# Side-chain substitutions in a minibinder against TsaE

The target was the tRNA threonylcarbamoyladenosine biosynthesis protein TsaE from Polynucleobacter.

Target sequence: MKEKSQILHSEADTEKLTAQLAGKIKELFNQNNQYALKISLEGNLGAGKTTLTRYLLKALGHMGKVKSPTYTLCEPYEITPSPVITDQQVQTLQVHHFDLYRMNYPEEWIDAGFRDTLSQAGICLIEWAEKAGTTLPPFDLIIQLQMNDDETRSVELISLSKEGQDLLA

Starting binder sequence: SEAAAKLAEFHRDMARGEEDYKNYAKYQVLKKKRENEEAREKGLSGKTRKQDREEIKRLKAILKRQFKIYMKEVRRRGLKKLAQ

Here is the predicted structure of the unmutated complex.
């Protein structure tokens, strides 16, 4: 496991962090466009998980609104990112943003039909993953957010796979 | 050959699935231990330290069972690729 920590003093810092992550994600999918990337977002209500998600989707190339899928369980996005190198073939990224806060039991995400989604090529961003207990597959990366008393946020990035480590390089 | 490359990929996917689950399981146990200690420090725990330890043992047992289920799925997907 590899860890990276920093303090976010403003949303500009969040935007910079997510731009860096988006670049690494694009490199990952350029090398393996069939990978099922799973990122867990941890933190209490108000810690900034949805804000970080919005900046990350924007950095990946999403131009529309982003809302937490609190009531829908999952919001899908289809993103065509700008190529890193001008002669690269551009691949569409499938992104699924989950918010498990309102689940009534750990297996509900499976019963709702999302088992295959977490193993498909693309990205799953999962808020409140602890509501699923141990039913989820292993994550590649955990992003822990904590709001500090001085209006800054602490972020911890914890890699659990080789691909997660590559995102922190 | 293509067959040899597919077989090598199958074995790599199995080995990586095992390593990924090991890291995930370690993280889950450490997280639960941290949560139990924080609740005790805040005076919010109604559990004895023995109960906390037994809870961790049960979590580890659950993770061992889930490991087997996960690896069956990794194997199933890998075999499906080989059959194509």
């Amino acid at each position: 496991m590899k860890e990276k920590s920093q303090i976010l003093h403003s949303e500009a810092d969040t935007e910079k962090l997510t731009a860096q992550l988006a670049g690494k994600i694009k490199e990952l999918f350029n090398q393996n466009n069939q990978y099922a990337l799973k990122i867990s977002l941890e933190g209490n209500l108000g810690a900034g998980k949805t804000t970080l998600t919005r900046y990350l989707l924007k950095a990946l190339g999403h131009m529309g609104k982003v809302k937490s899928p609190t009531y829908t369980l999952c919001e899908p996005y289809e993103i065509t990112p700008s190529p890193v190198i001008t002669d690269q073939q551009v691949q569409t990224l499938q992104v699924h943003h989950f918010d498990l806060y309102r689940m009534n039991y750990p297996e509900e995400w499976i019963d709702a039909g999302f088992r295959d989604t977490l193993s498909q090529a693309g990205i799953c961003l999962i808020e409140w993953a602890e509501k699923a207990g141990t039913t989820l597959p292993p994550f590649d990366l955990i992003i822990q957010l904590q709001m500090n008393d001085d209006e800054t946020r602490s972020v911890e990035l914890i890699s659990l796979s080789k691909e997660g480590q590559d995102l922190l390089a | 050959s293509e067959a040899a490359a597919k077989l090598a990929e199958f074995h790599r996917d199995m080995a990586r699935g095992e390593e990924d689950y090991k890291n995930y399981a370690k993280y889950q146990v450490l997280k639960k231990k941290r949560e139990n200690e924080e609740a005790r420090e805040k005076g919010l725990s109604g559990k004895t330290r023995k109960q906390d330890r037994e809870e961790i043992k049960r979590l580890k047992a659950i993770l061992k069972r889930q490991f087997k289920i996960y690896m069956k799925e990794v194997r199933r997907r890998g075999l499906k690729k080989l059959a194509q």

All structures and effects on binding came from a model that predicts complexes and assesses their interfaces, and none was measured.

## Helix 1 and the target's strands

The first design combined Y27V and K31R in the binder's helix 1. Y27 had hydrogen-bonded to target E42 and Q144 and packed against E42, I142, I158 and L160, while K31 had formed a salt bridge with E42. Predicted binding was far weaker, and the start remained the running best. The model could not place the binder reliably. Valine lacks tyrosine's reach and hydroxyl, a plausible cause, although K31R may have contributed.

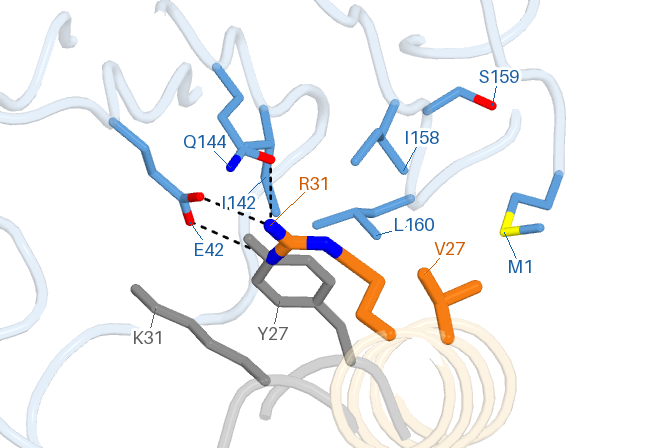
Y27V and K31R near target E42, I142, Q144 and L160, with old side chains gray, new ones orange and target residues blue. Here and below, any dashes link polar atoms that lie close in one sampled model; the text counts only contacts that most of the models share.

K31Y and R34N replaced the same lysine and an arginine that only grazed target Q144. The modelled interaction became much weaker. Y31 still lay against target E42, N34 had no steady partner, and binder Y24 gained a hydrogen bond to the target's L136 backbone. Losing the salt bridge may have hurt, but so may losing the arginine.

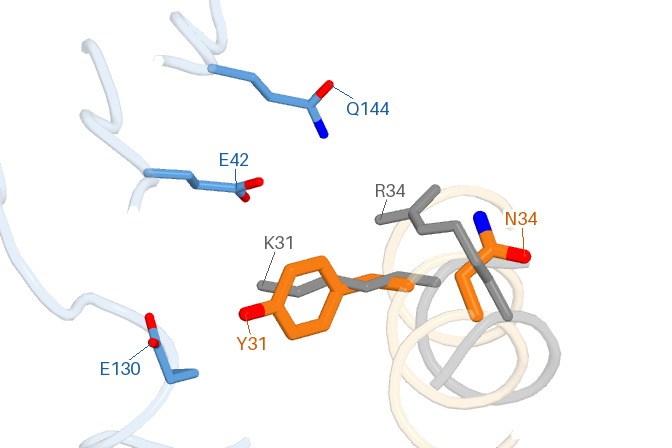
K31Y and R34N with target E42, E130 and Q144.

## Around target T134 and Q144

In helix 2, I62S put a small polar residue in place of an isoleucine that had rested on target T134. This design was superior by the score and became the running best. S62 kept the contact and added a hydrogen bond to T134, and binder Q66 now packed there too. Removing the β-branched side chain may have let the helix settle better against this loop.

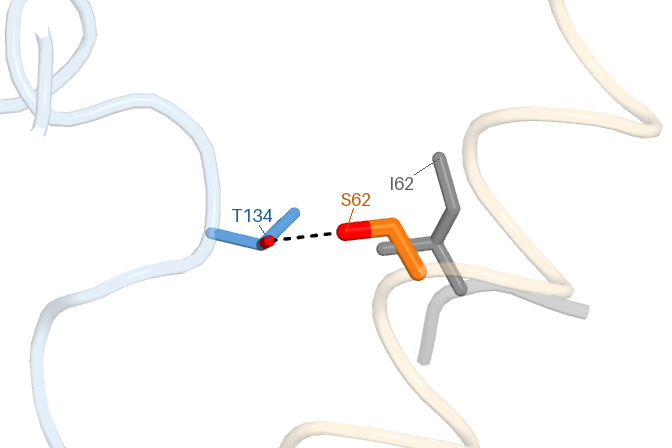
I62S beside target T134.

R34Y and Q66S then altered the binder's light touch on target Q144 and its new contact with T134. Predicted binding fell sharply, and no dependable pose emerged. Serine may have been too short to stand in for glutamine, but its effect could not be separated from that of R34Y.

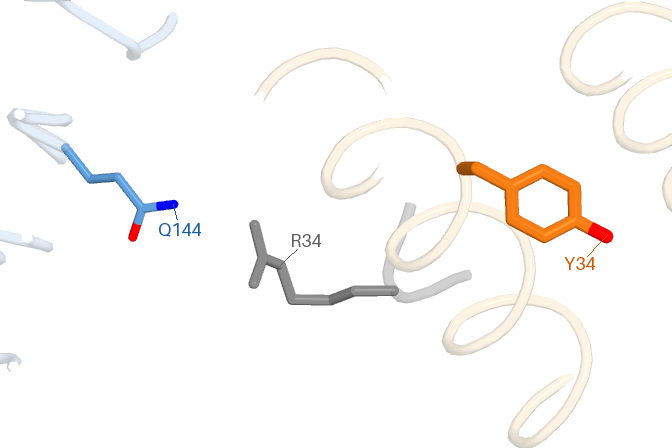
R34Y near target Q144, with the variant laid onto the earlier design's pose.

## Target S119, Q144 and the loop around P138

R77T shortened a helix 2 residue that had brushed target S119. The modelled interaction was essentially unchanged. T77 made no lasting contact, and binder N23 lost its packing against target M1, suggesting that neither contact mattered much. The substitution was not kept.

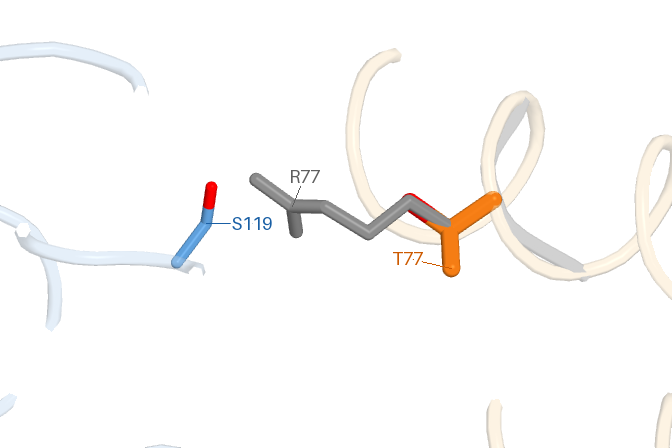
R77T beside target S119.

Y21F and Y24L changed two helix 1 tyrosines that lay against target P138. Y24 had also touched F139 and, in the running best, hydrogen-bonded to the L136 backbone. The design was about level by the score and was set aside. Both new residues preserved the packing, though the hydrogen bond disappeared. Binder D20 gained contact with P138, while Y27 and S62 stopped packing against target L160 and T134, respectively. Nonpolar coverage of this loop seemed to matter more than the hydroxyls.

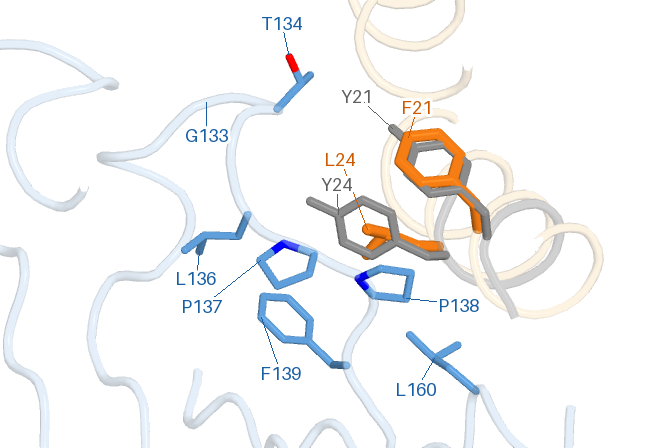
Y21F and Y24L with target L136, P137, P138 and F139.

R34V changed only the arginine at the fringe of target Q144. Predicted binding was far weaker, with no trustworthy placement of the binder. So faint a contact did not explain the loss. The arginine's charge or its greater tendency to form a helix might have mattered, which would also fit the designs containing R34N and R34Y.

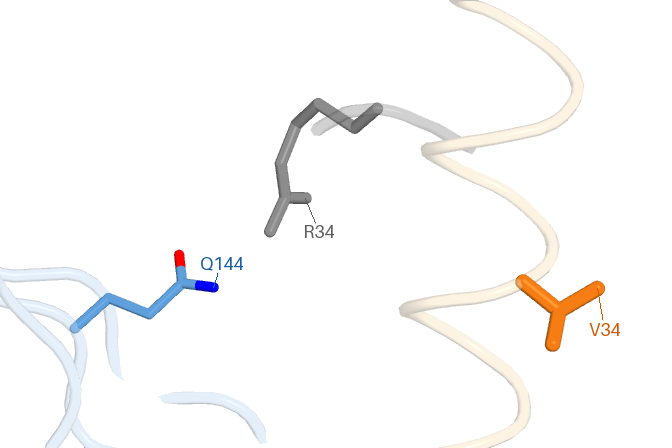
R34V near target Q144, with the variant superimposed on the earlier design's pose.

Y24F removed the hydroxyl from the tyrosine contacting target L136, P138 and F139, while R77Y replaced the arginine near target S119. The modelled interaction held steady, and the running best stayed. F24 covered P137, P138 and F139 without the backbone hydrogen bond, and Y77 leaned on S119. Again, hydrophobic packing appeared sufficient at position 24.

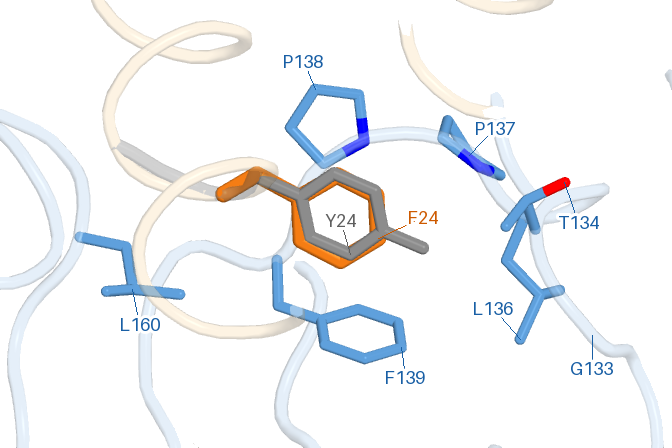
Y24F against target P137, P138 and F139.

## Target E163 and T134

The next design paired R16K in helix 1 with R76D in helix 2. R16 had formed a salt bridge with target E163, whereas R76 had no regular partner on the target. Predicted binding was stronger, and both substitutions joined I62S in the running best.

K16 retained the salt bridge and added a hydrogen bond to target Y35. Binder E73 gained a salt bridge with target R115, binder D20 packed against P138, and S62 kept only its hydrogen bond to T134. Lysine may have fitted better between Y35 and E163, or removing R76 may have freed nearby E73 to face the target. Neither substitution could be credited alone.

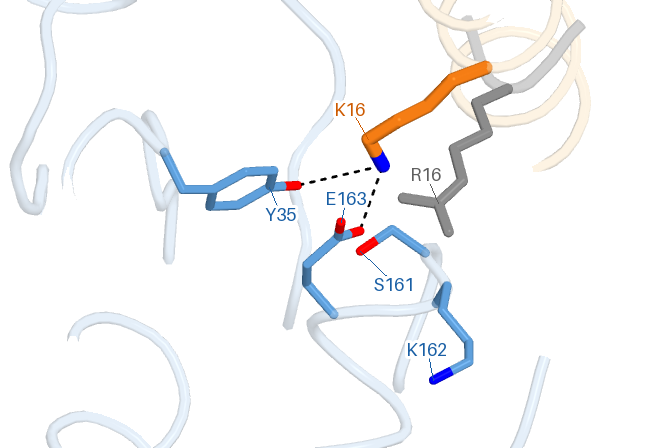
R16K with target Y35, S161 and E163.

S62L exchanged the serine hydrogen-bonded to target T134 for a larger, nonpolar residue. The result was comparable by the score, so serine stayed. L62 only skimmed T134, which suggested that the hydrogen bond was dispensable here and that the earlier gain might have owed more to removing isoleucine.

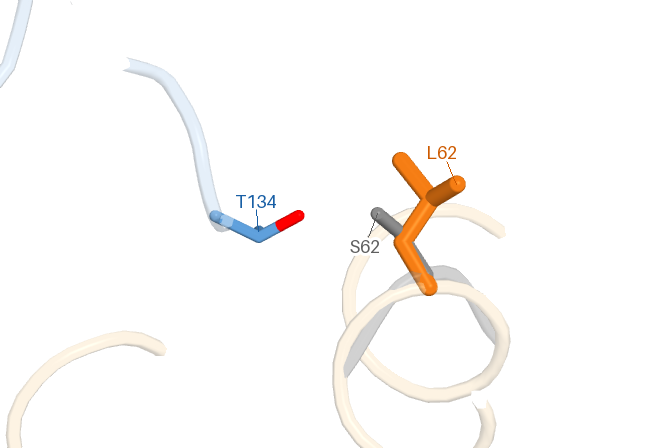
S62L beside target T134.

## The target's strands and the helix bearing R115

Y27R and Q28M changed neighbours in helix 1. Y27 had hydrogen-bonded to target E42 and Q144 and rested on I142 and L160, while Q28 had made glancing contact with F139. The modelled interaction got far weaker, and the binder's position became uncertain. Although arginine could in principle pair with E42, it probably suited the nonpolar patch poorly. As with Y27V, a second substitution shared the possible blame.

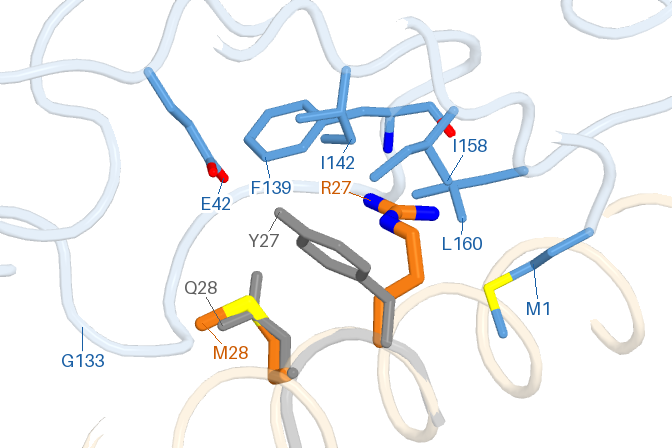
Y27R and Q28M laid onto the earlier design's pose, near target E42, F139, I142 and L160.

In helix 2, E73A and R77K replaced the glutamate paired with target R115 and the arginine lying against S119. Predicted binding hardly moved, and neither was carried forward. A73 had no steady contact, while K77 hydrogen-bonded to the S119 backbone. Either the salt bridge was worth little, as is common for solvent-exposed pairs, or the new bond offset its loss.

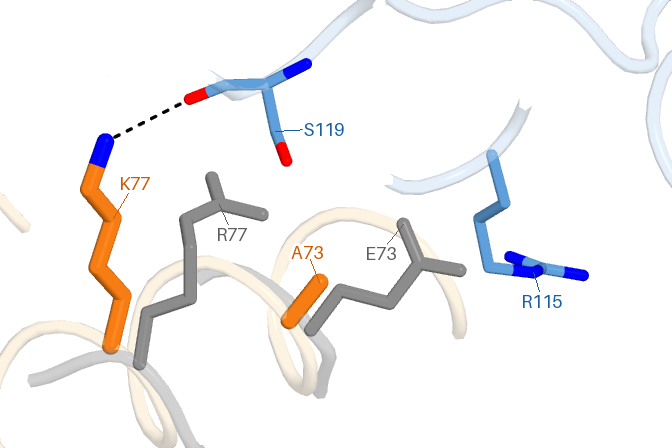
E73A and R77K with target R115 and S119.

## Target E163, M1 and the loops facing helix 1

K16E reversed the charge of the lysine engaging target Y35 and E163, and L59K replaced a helix 2 leucine that scarcely reached T134. This design was inferior by the score. E16 now placed a negative charge close to E163, and K59 packed against T134. Binder D20 shifted from target P138 to S161, Y24 hydrogen-bonded to the target's L136 backbone, and K31 gained a salt bridge with target E130. Repulsion in place of attraction at position 16 probably outweighed these additions, though K16E was not tested alone.

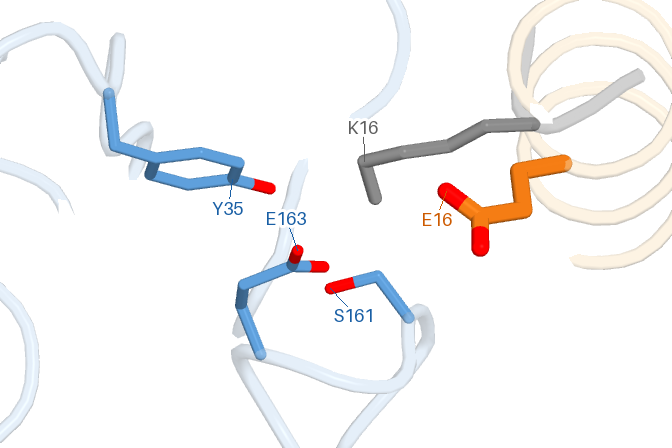
K16E with target Y35, S161 and E163.

N23W enlarged a helix 1 asparagine that had packed against target L160 and hydrogen-bonded to its backbone. Much weaker predicted binding followed. W23 touched target M1 and L160, but the hydrogen bond was gone. The site appeared to favor a compact polar group able to meet the backbone over a bulky ring.

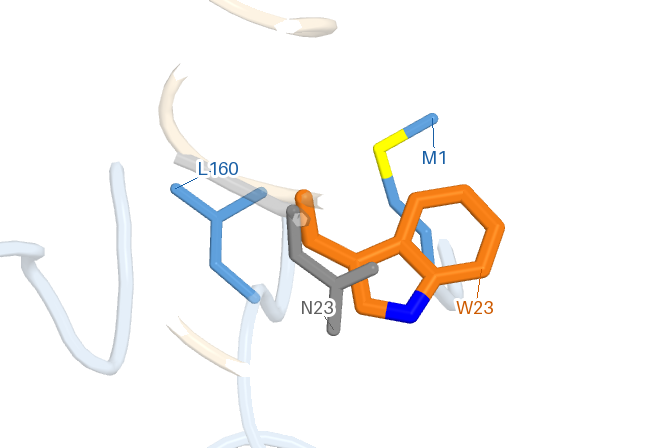
N23W beside target M1 and L160.

Y21R put a long, charged side chain where tyrosine had rested on target P138. The modelled interaction was about as strong as before, so tyrosine was retained. R21 still packed against P138 and hydrogen-bonded to the backbones of target T134 and L136. Binder Y24 gained contact with P137, and binder Q28 bonded to the G133 backbone. The new bonds may only have repaid the cost of stripping water from polar groups.

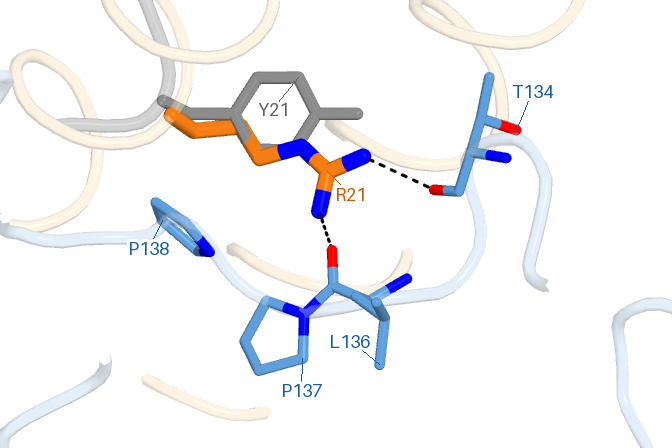
Y21R with target T134, L136, P137 and P138.

K26E reversed the charge of a helix 1 lysine that lay against target M1. Predicted binding stayed much the same, and the substitution was not adopted. E26 made only marginal contact with M1, implying that neither packing nor charge counted for much there.

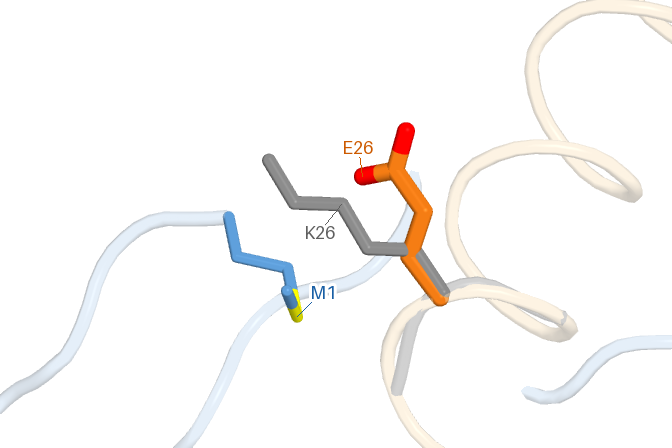
K26E beside target M1.

## The interface as a whole

The best design overall carried R16K, I62S and R76D. It was far superior to the start by the score, and its interface was predicted with confidence.

Final binder sequence: SEAAAKLAEFHRDMAKGEEDYKNYAKYQVLKKKRENEEAREKGLSGKTRKQDREEIKRLKASLKRQFKIYMKEVRDRGLKKLAQ

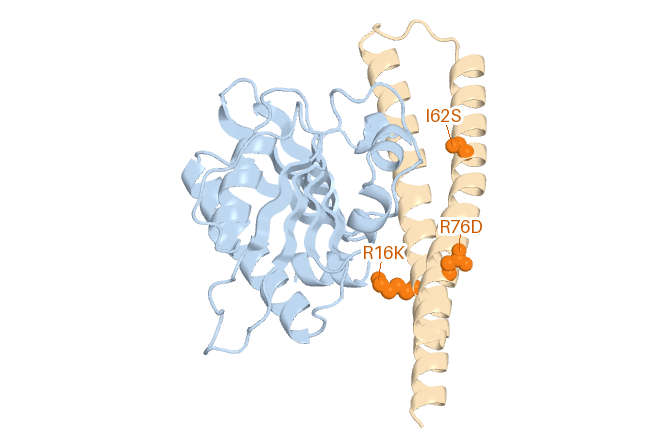
The final complex, with the target pale blue, the binder pale orange and the side chains that differ from the start shown as orange spheres.

The predictions favored an interface carried mainly by the binder's helix 1. Single substitutions gave the clearest case for keeping N23, a compact hydrogen-bonding partner for the target's L160 backbone, and R34, whose importance the contacts left unexplained. Paired substitutions pointed to tyrosine at 27, with its ring on target I142 and L160 and its hydroxyl toward E42 and Q144, and to lysines at 31 and 16, opposite target E42 and E163. Positions 21 and 24 accepted several side chains, all able to pack against target P138.

On helix 2, the predictions favored serine over isoleucine at 62, with leucine also tolerated, and aspartate at 76 in company with K16. Q66 was safest left against target T134, while binder positions 26, 73 and 77 appeared permissive. The changes to avoid were a bulky ring at 23, replacement of R34, and probably loss of Y27 or an acidic residue facing target E163.